Engineer: The starting design is a 92-residue minibinder: SLSLEELAEAFARLAVEAIKELFGGFPFNEEEVLKLLRRVYEAYRRGDREEMERLYDEIMKVLAKGNGVDEEDIRFGKESLRKIAMDLARAL

Its target is a TfoX C-terminal domain-containing protein from Bacillota, possibly a single domain of it: MIMNRKDLNLVALLTTLPNIGPTLAKQLQAVAITTPEQLKSTGSKVAFTAIKKANPHACIQLLYSLQGAIENCAYPQLSPETREDLKQFFRSLL

Here is the predicted structure of the unmutated complex.
């Protein structure tokens, strides 16, 4: 499938967020999350669940990437409390 | 038919793209991971499961470098890496 100009613009918009490269941007688009505002309103846990349903091997680092994008920080900067919350959520999906 | 070298290269390139899908947007040294993945395929062809496991550990170290993940995160990632690598190797 050839990406059109609108799809390329949407990928570029998501990649303005930290941690979000072209691959993750495309995965978000595949689950109908096309803008930073949509990602922030959806939240990392719901977005990750949708991505993991489509790709069951999705790793916790992807969840950290989504949360960092929402917080506008590189994901190594996530607080220990946030990381533990995300780990507990990830474990619940196993 | 493809040589071992050609299959190892195809395996490594497919596996790197799968890793990008699984591990999100944090960058890693793709050239180093490609070298290790070629060795994974070669070990697979020899039936050397111990070497494959050691190589998965090495790959996880490269993927985890500088990204703040802990040992539990690494174990989760290693399990995903192992499953993807076996699926791809079997398909080739």
């Amino acid at each position: 499938m050839i990406m059109n100009r609108k799809d390329l613009n949407l990928v570029a918009l998501l990649t303005t967020l930290p941690n979000i490269g072209p691959t993750l941007a495309k995965q978000l688009q595949a689950v109908a999350i096309t803008t930073p505002e949509q990602l922030k309103s959806t939240g990392s846990k719901v977005a990750f669940t949708a991505i993991k349903k489509a790709n069951p091997h999705a790793c916790i680092q992807l969840l950290y990437s989504l949360q960092g994008a929402i917080e506008n920080c590189a994901y190594p900067q996530l607080s220990p409390e946030t990381r533990e919350d995300l780990k507990q959520f990830f474990r619940s999906l196993l | 038919s493809l040589s071992l070298e050609e299959l190892a290269e195809a395996f490594a390139r497919l596996a790197v793209e799968a890793i990008k899908e699984l591990f999100g947007g944090f960058p890693f040294n793709e050239e180093e991971v490609l070298k290790l993945l070629r060795r994974v395929y070669e070990a697979y062809r020899r039936g050397d499961r111990e070497e494959m496991e050691r190589l998965y550990d090495e790959i996880m170290k490269v993927l985890a470098k500088g990204n703040g993940v802990d040992e539990e995160d690494i174990r989760f990632g290693k399990e995903s890496l192992r499953k993807i690598a076996m699926d791809l190797a079997r398909a080739l």

How do they sit together?

Analyst: All structures and binding effects here are computed predictions, not laboratory measurements. On the binder's first helix, Glu21, Leu22 and Phe23 meet target Thr23, Gln27 and the stretch from His57 to Gln61. Binder loops reach target Tyr64, Tyr75, Arg83 and Lys87. Along the binder's fourth helix, Glu72 and Asp73 form salt bridges, Phe76 lies against target Ile60, Phe90 and Leu94, and the binder's Ser80, Lys83 and Ile84 gather around target His57.

Engineer: What does Phe23Ala do in the binder's first helix?

Analyst: It is predicted to weaken binding greatly. The phenylalanine ring rests against target Cys59 and Gln61, while the alanine design cannot be placed reliably. A methyl group probably leaves too much of that space empty.

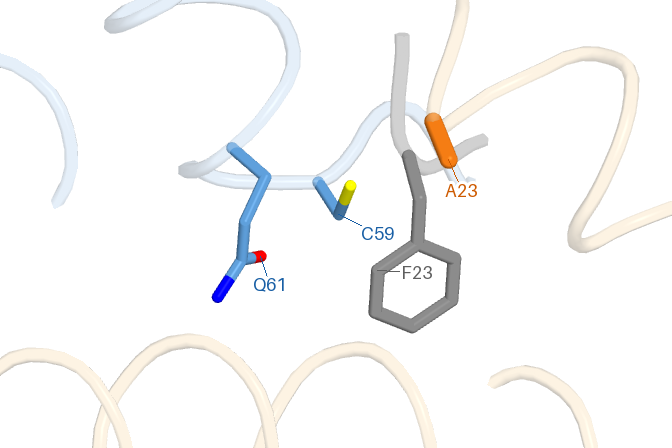
Phe23Ala is shown with the old side chain in gray, the new one in orange, and target Cys59 and Gln61 in blue. Throughout, dashed lines are the polar contacts of just the one model drawn; only those that persist from model to model count as bonds in the text.

Engineer: And Ile84Met, in the fourth helix?

Analyst: Predicted affinity rises sharply, and this design becomes the parent, the basis for further substitutions. Isoleucine packs against target His57, whereas methionine only grazes it. However, binder Asp87 gains a hydrogen bond to that histidine, and binder Ser80 now touches target Cys59. A flexible, unbranched side chain may let these neighbours settle closer.

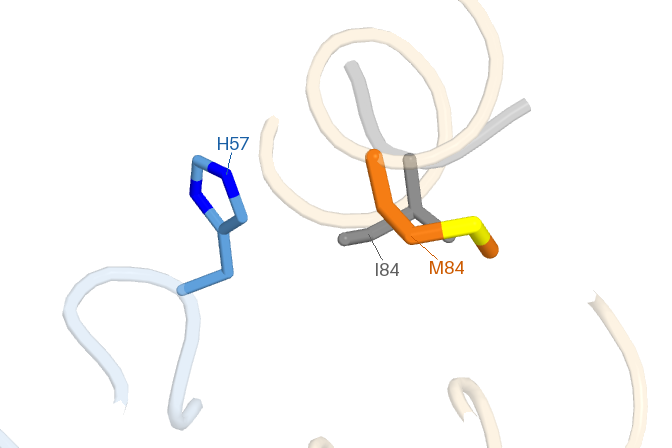
Ile84Met appears beside target His57.

Engineer: With Met84 in place, what about Glu21Lys in the first helix?

Analyst: That is expected to hurt badly. Glutamate lies against target Thr23, and its backbone hydrogen-bonds to target Gln27. With lysine, no dependable arrangement emerges. The charge reversal may contribute, but the glutamate has no salt bridge to the target to explain the loss.

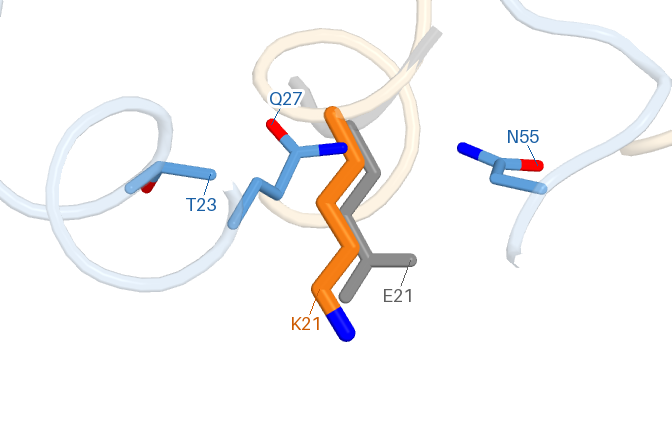
Glu21Lys is drawn with target Thr23, Gln27 and Asn55.

Engineer: How does Ser80Phe fare in the fourth helix?

Analyst: It is a far poorer predicted binder. Serine hydrogen-bonds to the backbone of target His57 and fits against target Cys59. Phenylalanine has no hydroxyl and is probably too bulky here, though its complex is too uncertain to show a clash.

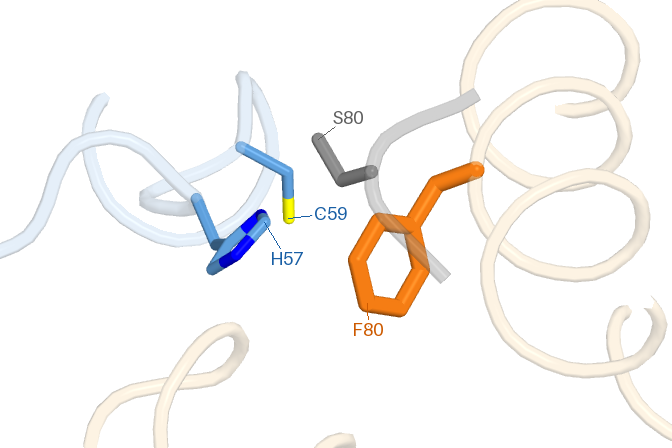
Ser80Phe is shown with target His57 and Cys59.

Engineer: What happens with Phe26Val, in the loop after the first helix?

Analyst: It is predicted to boost binding substantially and joins Met84 in the parent. Valine keeps the ring's contacts with target Gln61 and Tyr75, while the backbone of binder Gly25 gains a hydrogen bond to target Ser65. The smaller hydrophobic group plausibly lets the loop approach more closely.

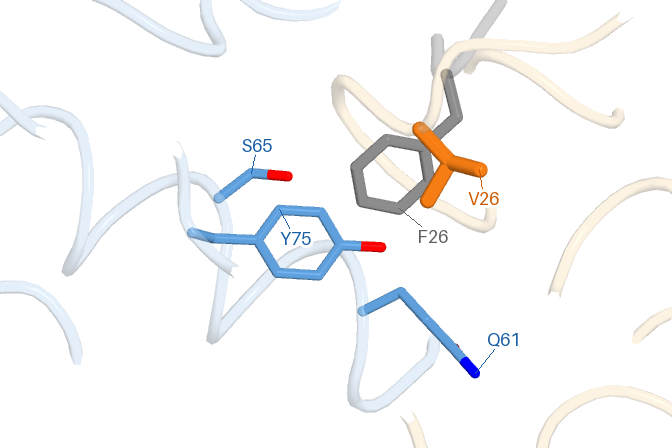
Phe26Val appears with target Gln61, Ser65 and Tyr75.

Engineer: And Asp70Ser, in the loop before the fourth helix?

Analyst: Predicted affinity falls steeply. Aspartate forms a salt bridge with target Lys87, which neutral serine cannot supply. The design has no trustworthy placement, so the missing charge pair is a likely cause rather than a demonstrated one.

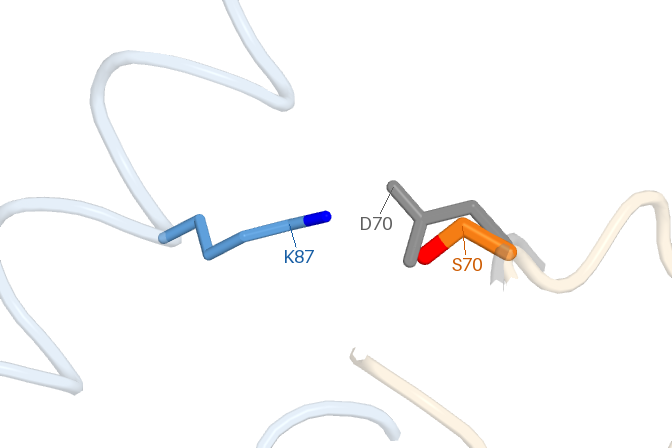
Asp70Ser is laid onto the earlier design's pose, beside target Lys87.

Engineer: What about Asn67Glu in that same loop?

Analyst: It is predicted to diminish binding greatly. Both residues only brush target Tyr75 and Pro76. Elsewhere, target Gln61 loses its packing with binder Val26 and its hydrogen bond to the backbone of binder Asp73. The added length or charge may shift the loop.

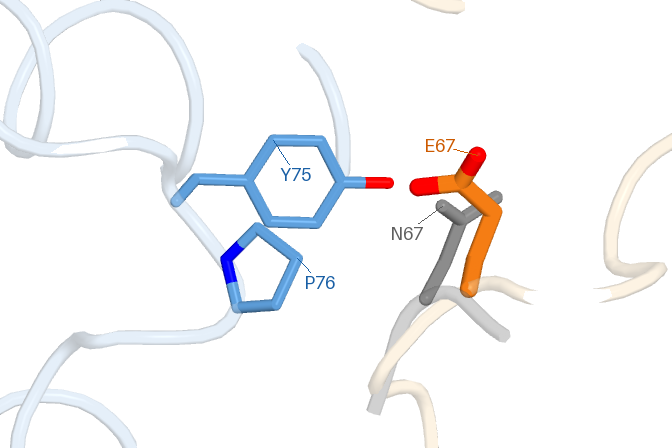
Asn67Glu is drawn near target Tyr75 and Pro76.

Engineer: Back in the first helix, what does Lys20Leu do?

Analyst: Predicted affinity drops a long way. Leucine sits against target Thr23 just as lysine does, so the contacts do not explain the result. The substitution does remove a positive charge and introduce branching, either of which might matter.

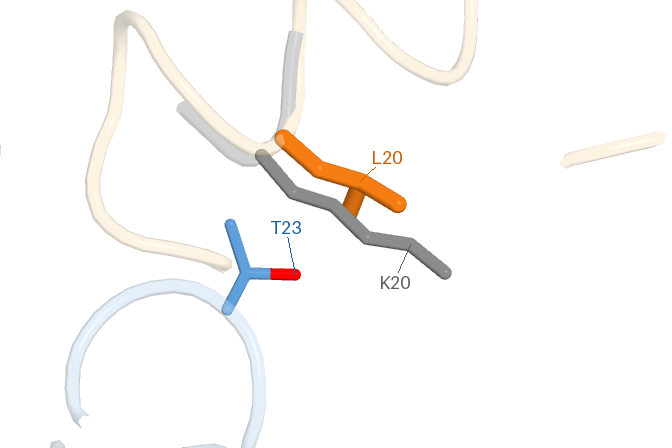
Lys20Leu is shown beside target Thr23.

Engineer: And Leu22Pro, further along that helix?

Analyst: It is expected to hurt severely. Proline retains the packing against target His57 and the main-chain hydrogen bond with target Cys59. But binder Lys20 and Glu21 lose touch with target Thr23, and binder Gly25 loses its bond to target Ser65. Proline's constrained backbone may distort the helix end.

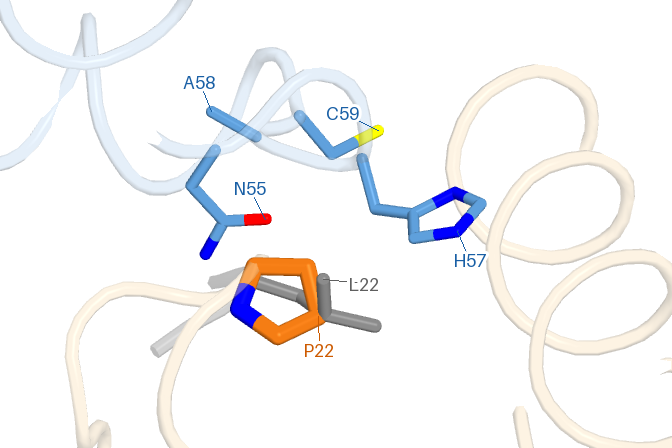
Leu22Pro appears with target Asn55, His57, Ala58 and Cys59.

Engineer: How does the neighbouring Glu21Leu compare with the parent?

Analyst: It is a much poorer predicted binder. Like glutamate, leucine contacts target Thr23 and Gln27 and bonds to the latter through its backbone. However, binder Asp73 loses its backbone bond to target Gln61, and binder Ser80 leaves target Cys59. Since lysine also fares badly, the acidic group may matter here.

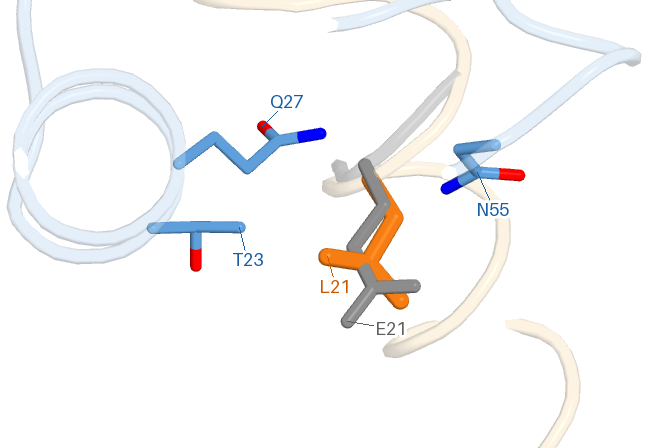
Glu21Leu is shown with target Thr23, Gln27 and Asn55.

Engineer: What comes of Lys20Arg?

Analyst: Predicted affinity is essentially unchanged, and the parent keeps lysine. Both side chains lie against target Thr23. Taken with the leucine result, this suggests that either long, positively charged residue suits the position.

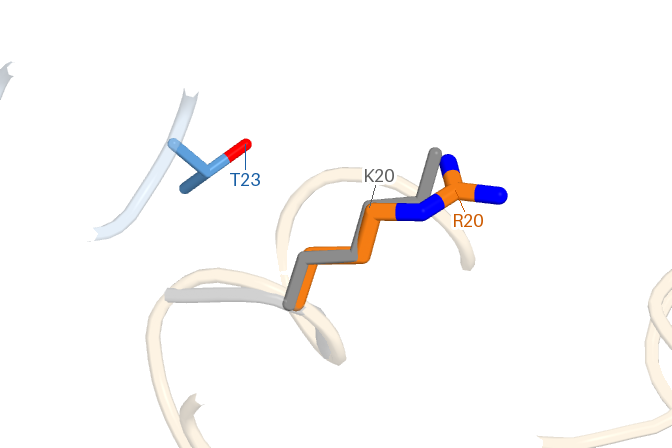
Lys20Arg is drawn beside target Thr23.

Engineer: And Lys83Tyr, in the fourth helix?

Analyst: It is predicted to weaken binding. Tyrosine preserves lysine's contact with target His57, but binder Ser80 separates from target Cys59, and the backbone bond from binder Asp73 to target Gln61 disappears. Accommodating the stiff ring may nudge the helix.

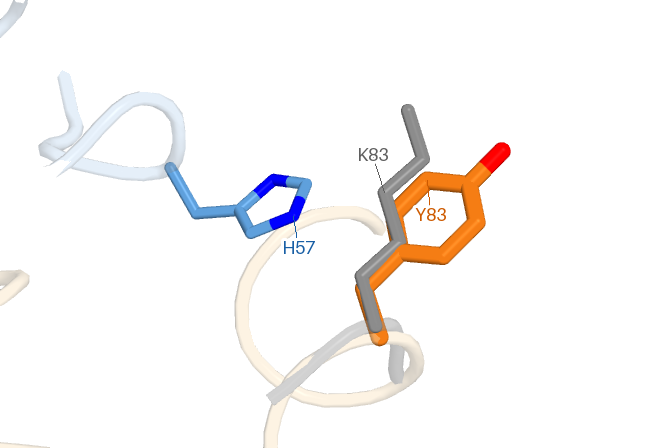
Lys83Tyr appears next to target His57.

Engineer: What does Leu22Phe do?

Analyst: Predicted affinity falls sharply. The contact with target His57 and the main-chain bond with target Cys59 persist, and binder Gly25 even gains a main-chain bond with target Asn19. Yet binder Val26 comes away from target Gln61, and binder Ser80 from target Cys59. Leucine's shape seems to seat the surrounding interface better than either phenylalanine's or proline's.

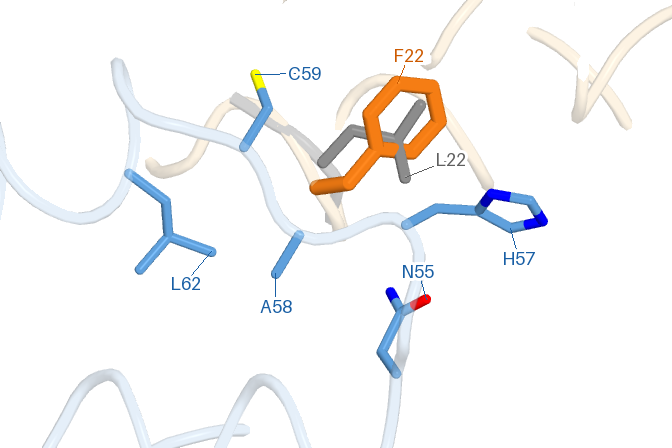
Leu22Phe is shown among target Asn55, His57, Ala58, Cys59 and Leu62.

Engineer: How about Lys20Asn?

Analyst: That is predicted to diminish binding heavily. The shorter asparagine scarcely reaches target Thr23. Binder Gly25 loses its bond to target Ser65, while target Gln61 loses its packing with binder Val26 and its bond to binder Asp73. Reach and positive charge, which lysine and arginine share, may both count.

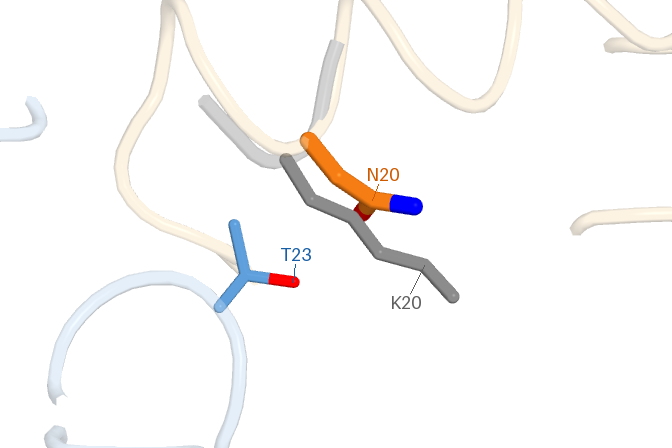
Lys20Asn appears with target Thr23.

Engineer: And Val69Trp, in the loop before the fourth helix?

Analyst: It is predicted to strengthen binding and is carried forward. In the parent, valine only skims target Gln61, Tyr64 and Tyr75. Tryptophan packs against target Gln61 and Tyr75 and hydrogen-bonds to that tyrosine. Its broad ring and NH donor apparently outweigh the contacts lost between binder Glu21, Gly25 and Val26 and target Thr23, Ser65 and Gln61, respectively.

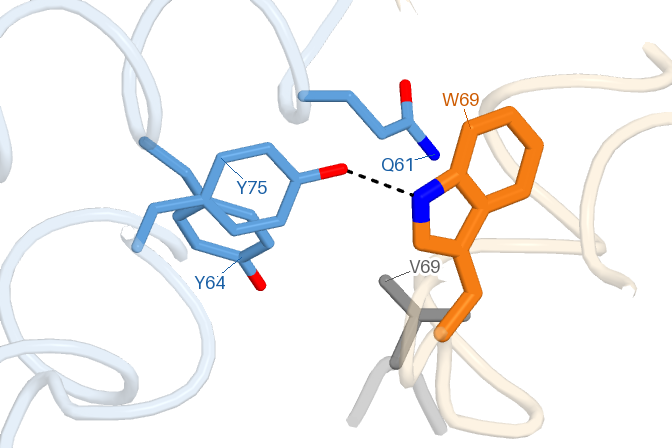
Val69Trp is drawn with target Gln61, Tyr64 and Tyr75.

Engineer: Next to that tryptophan, what does Asp70Leu do?

Analyst: It is expected to hurt, so aspartate stays. The salt bridge to target Lys87 vanishes, and leucine makes only glancing contact with target Arg83. Binder Asp73 and Phe76 gain packing with target Ile60 and Lys87, respectively, while binder Ser80 loses packing with target His57. As with serine, losing the charge is the likely cost.

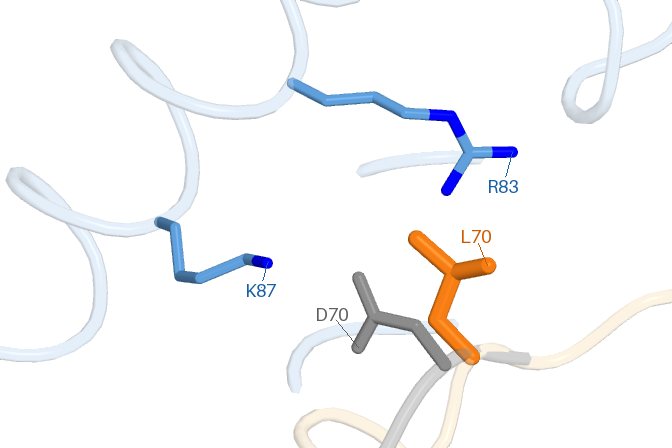
Asp70Leu is shown with target Arg83 and Lys87.

Engineer: Which design is best overall?

Analyst: Phe26Val + Val69Trp + Ile84Met, a far better predicted binder than the start, with a confidently modelled interface: SLSLEELAEAFARLAVEAIKELFGGVPFNEEEVLKLLRRVYEAYRRGDREEMERLYDEIMKVLAKGNGWDEEDIRFGKESLRKMAMDLARAL

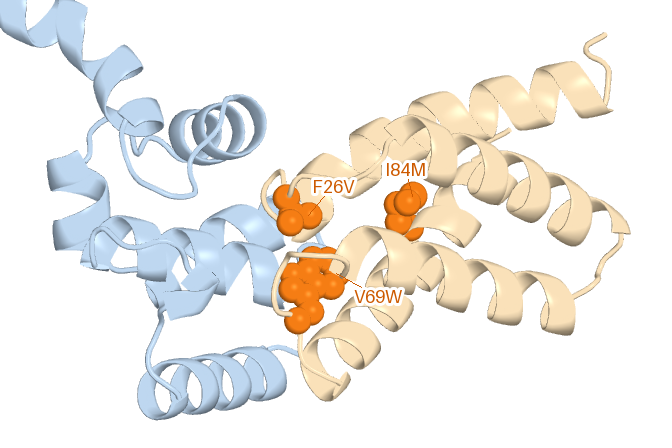
The whole final complex shows the target in pale blue and the binder in pale orange, with the Phe26Val + Val69Trp + Ile84Met side chains as orange spheres.

Engineer: So what does this target want from a binder?

Analyst: On the binder's first helix, the predictions favor lysine or arginine at 20 and glutamate at 21, facing target Thr23 and Gln27, then hydrophobic Leu22 and Phe23 against target His57, Cys59 and Gln61. In the binder's loops, they favor compact valine at 26, asparagine over glutamate at 67, tryptophan at 69 to reach target Tyr75, and aspartate at 70 to pair with target Lys87.

Around target His57, they favor small, hydrogen-bonding Ser80 and flexible Lys83 and Met84 on the binder, whose Asp87 adds a hydrogen bond. Binder Glu72 and Asp73 pair with basic target residues, and binder Phe76 covers a hydrophobic patch, though no substitution tests these positions or Asp87.

The predictions argue against removing the binder's charges at 20, 21 and 70, trimming 23 to alanine, putting proline at 22, or placing aromatic rings at 22, 80 and 83. They also favor judging the whole interface, since a substitution can keep its own contacts while others are lost.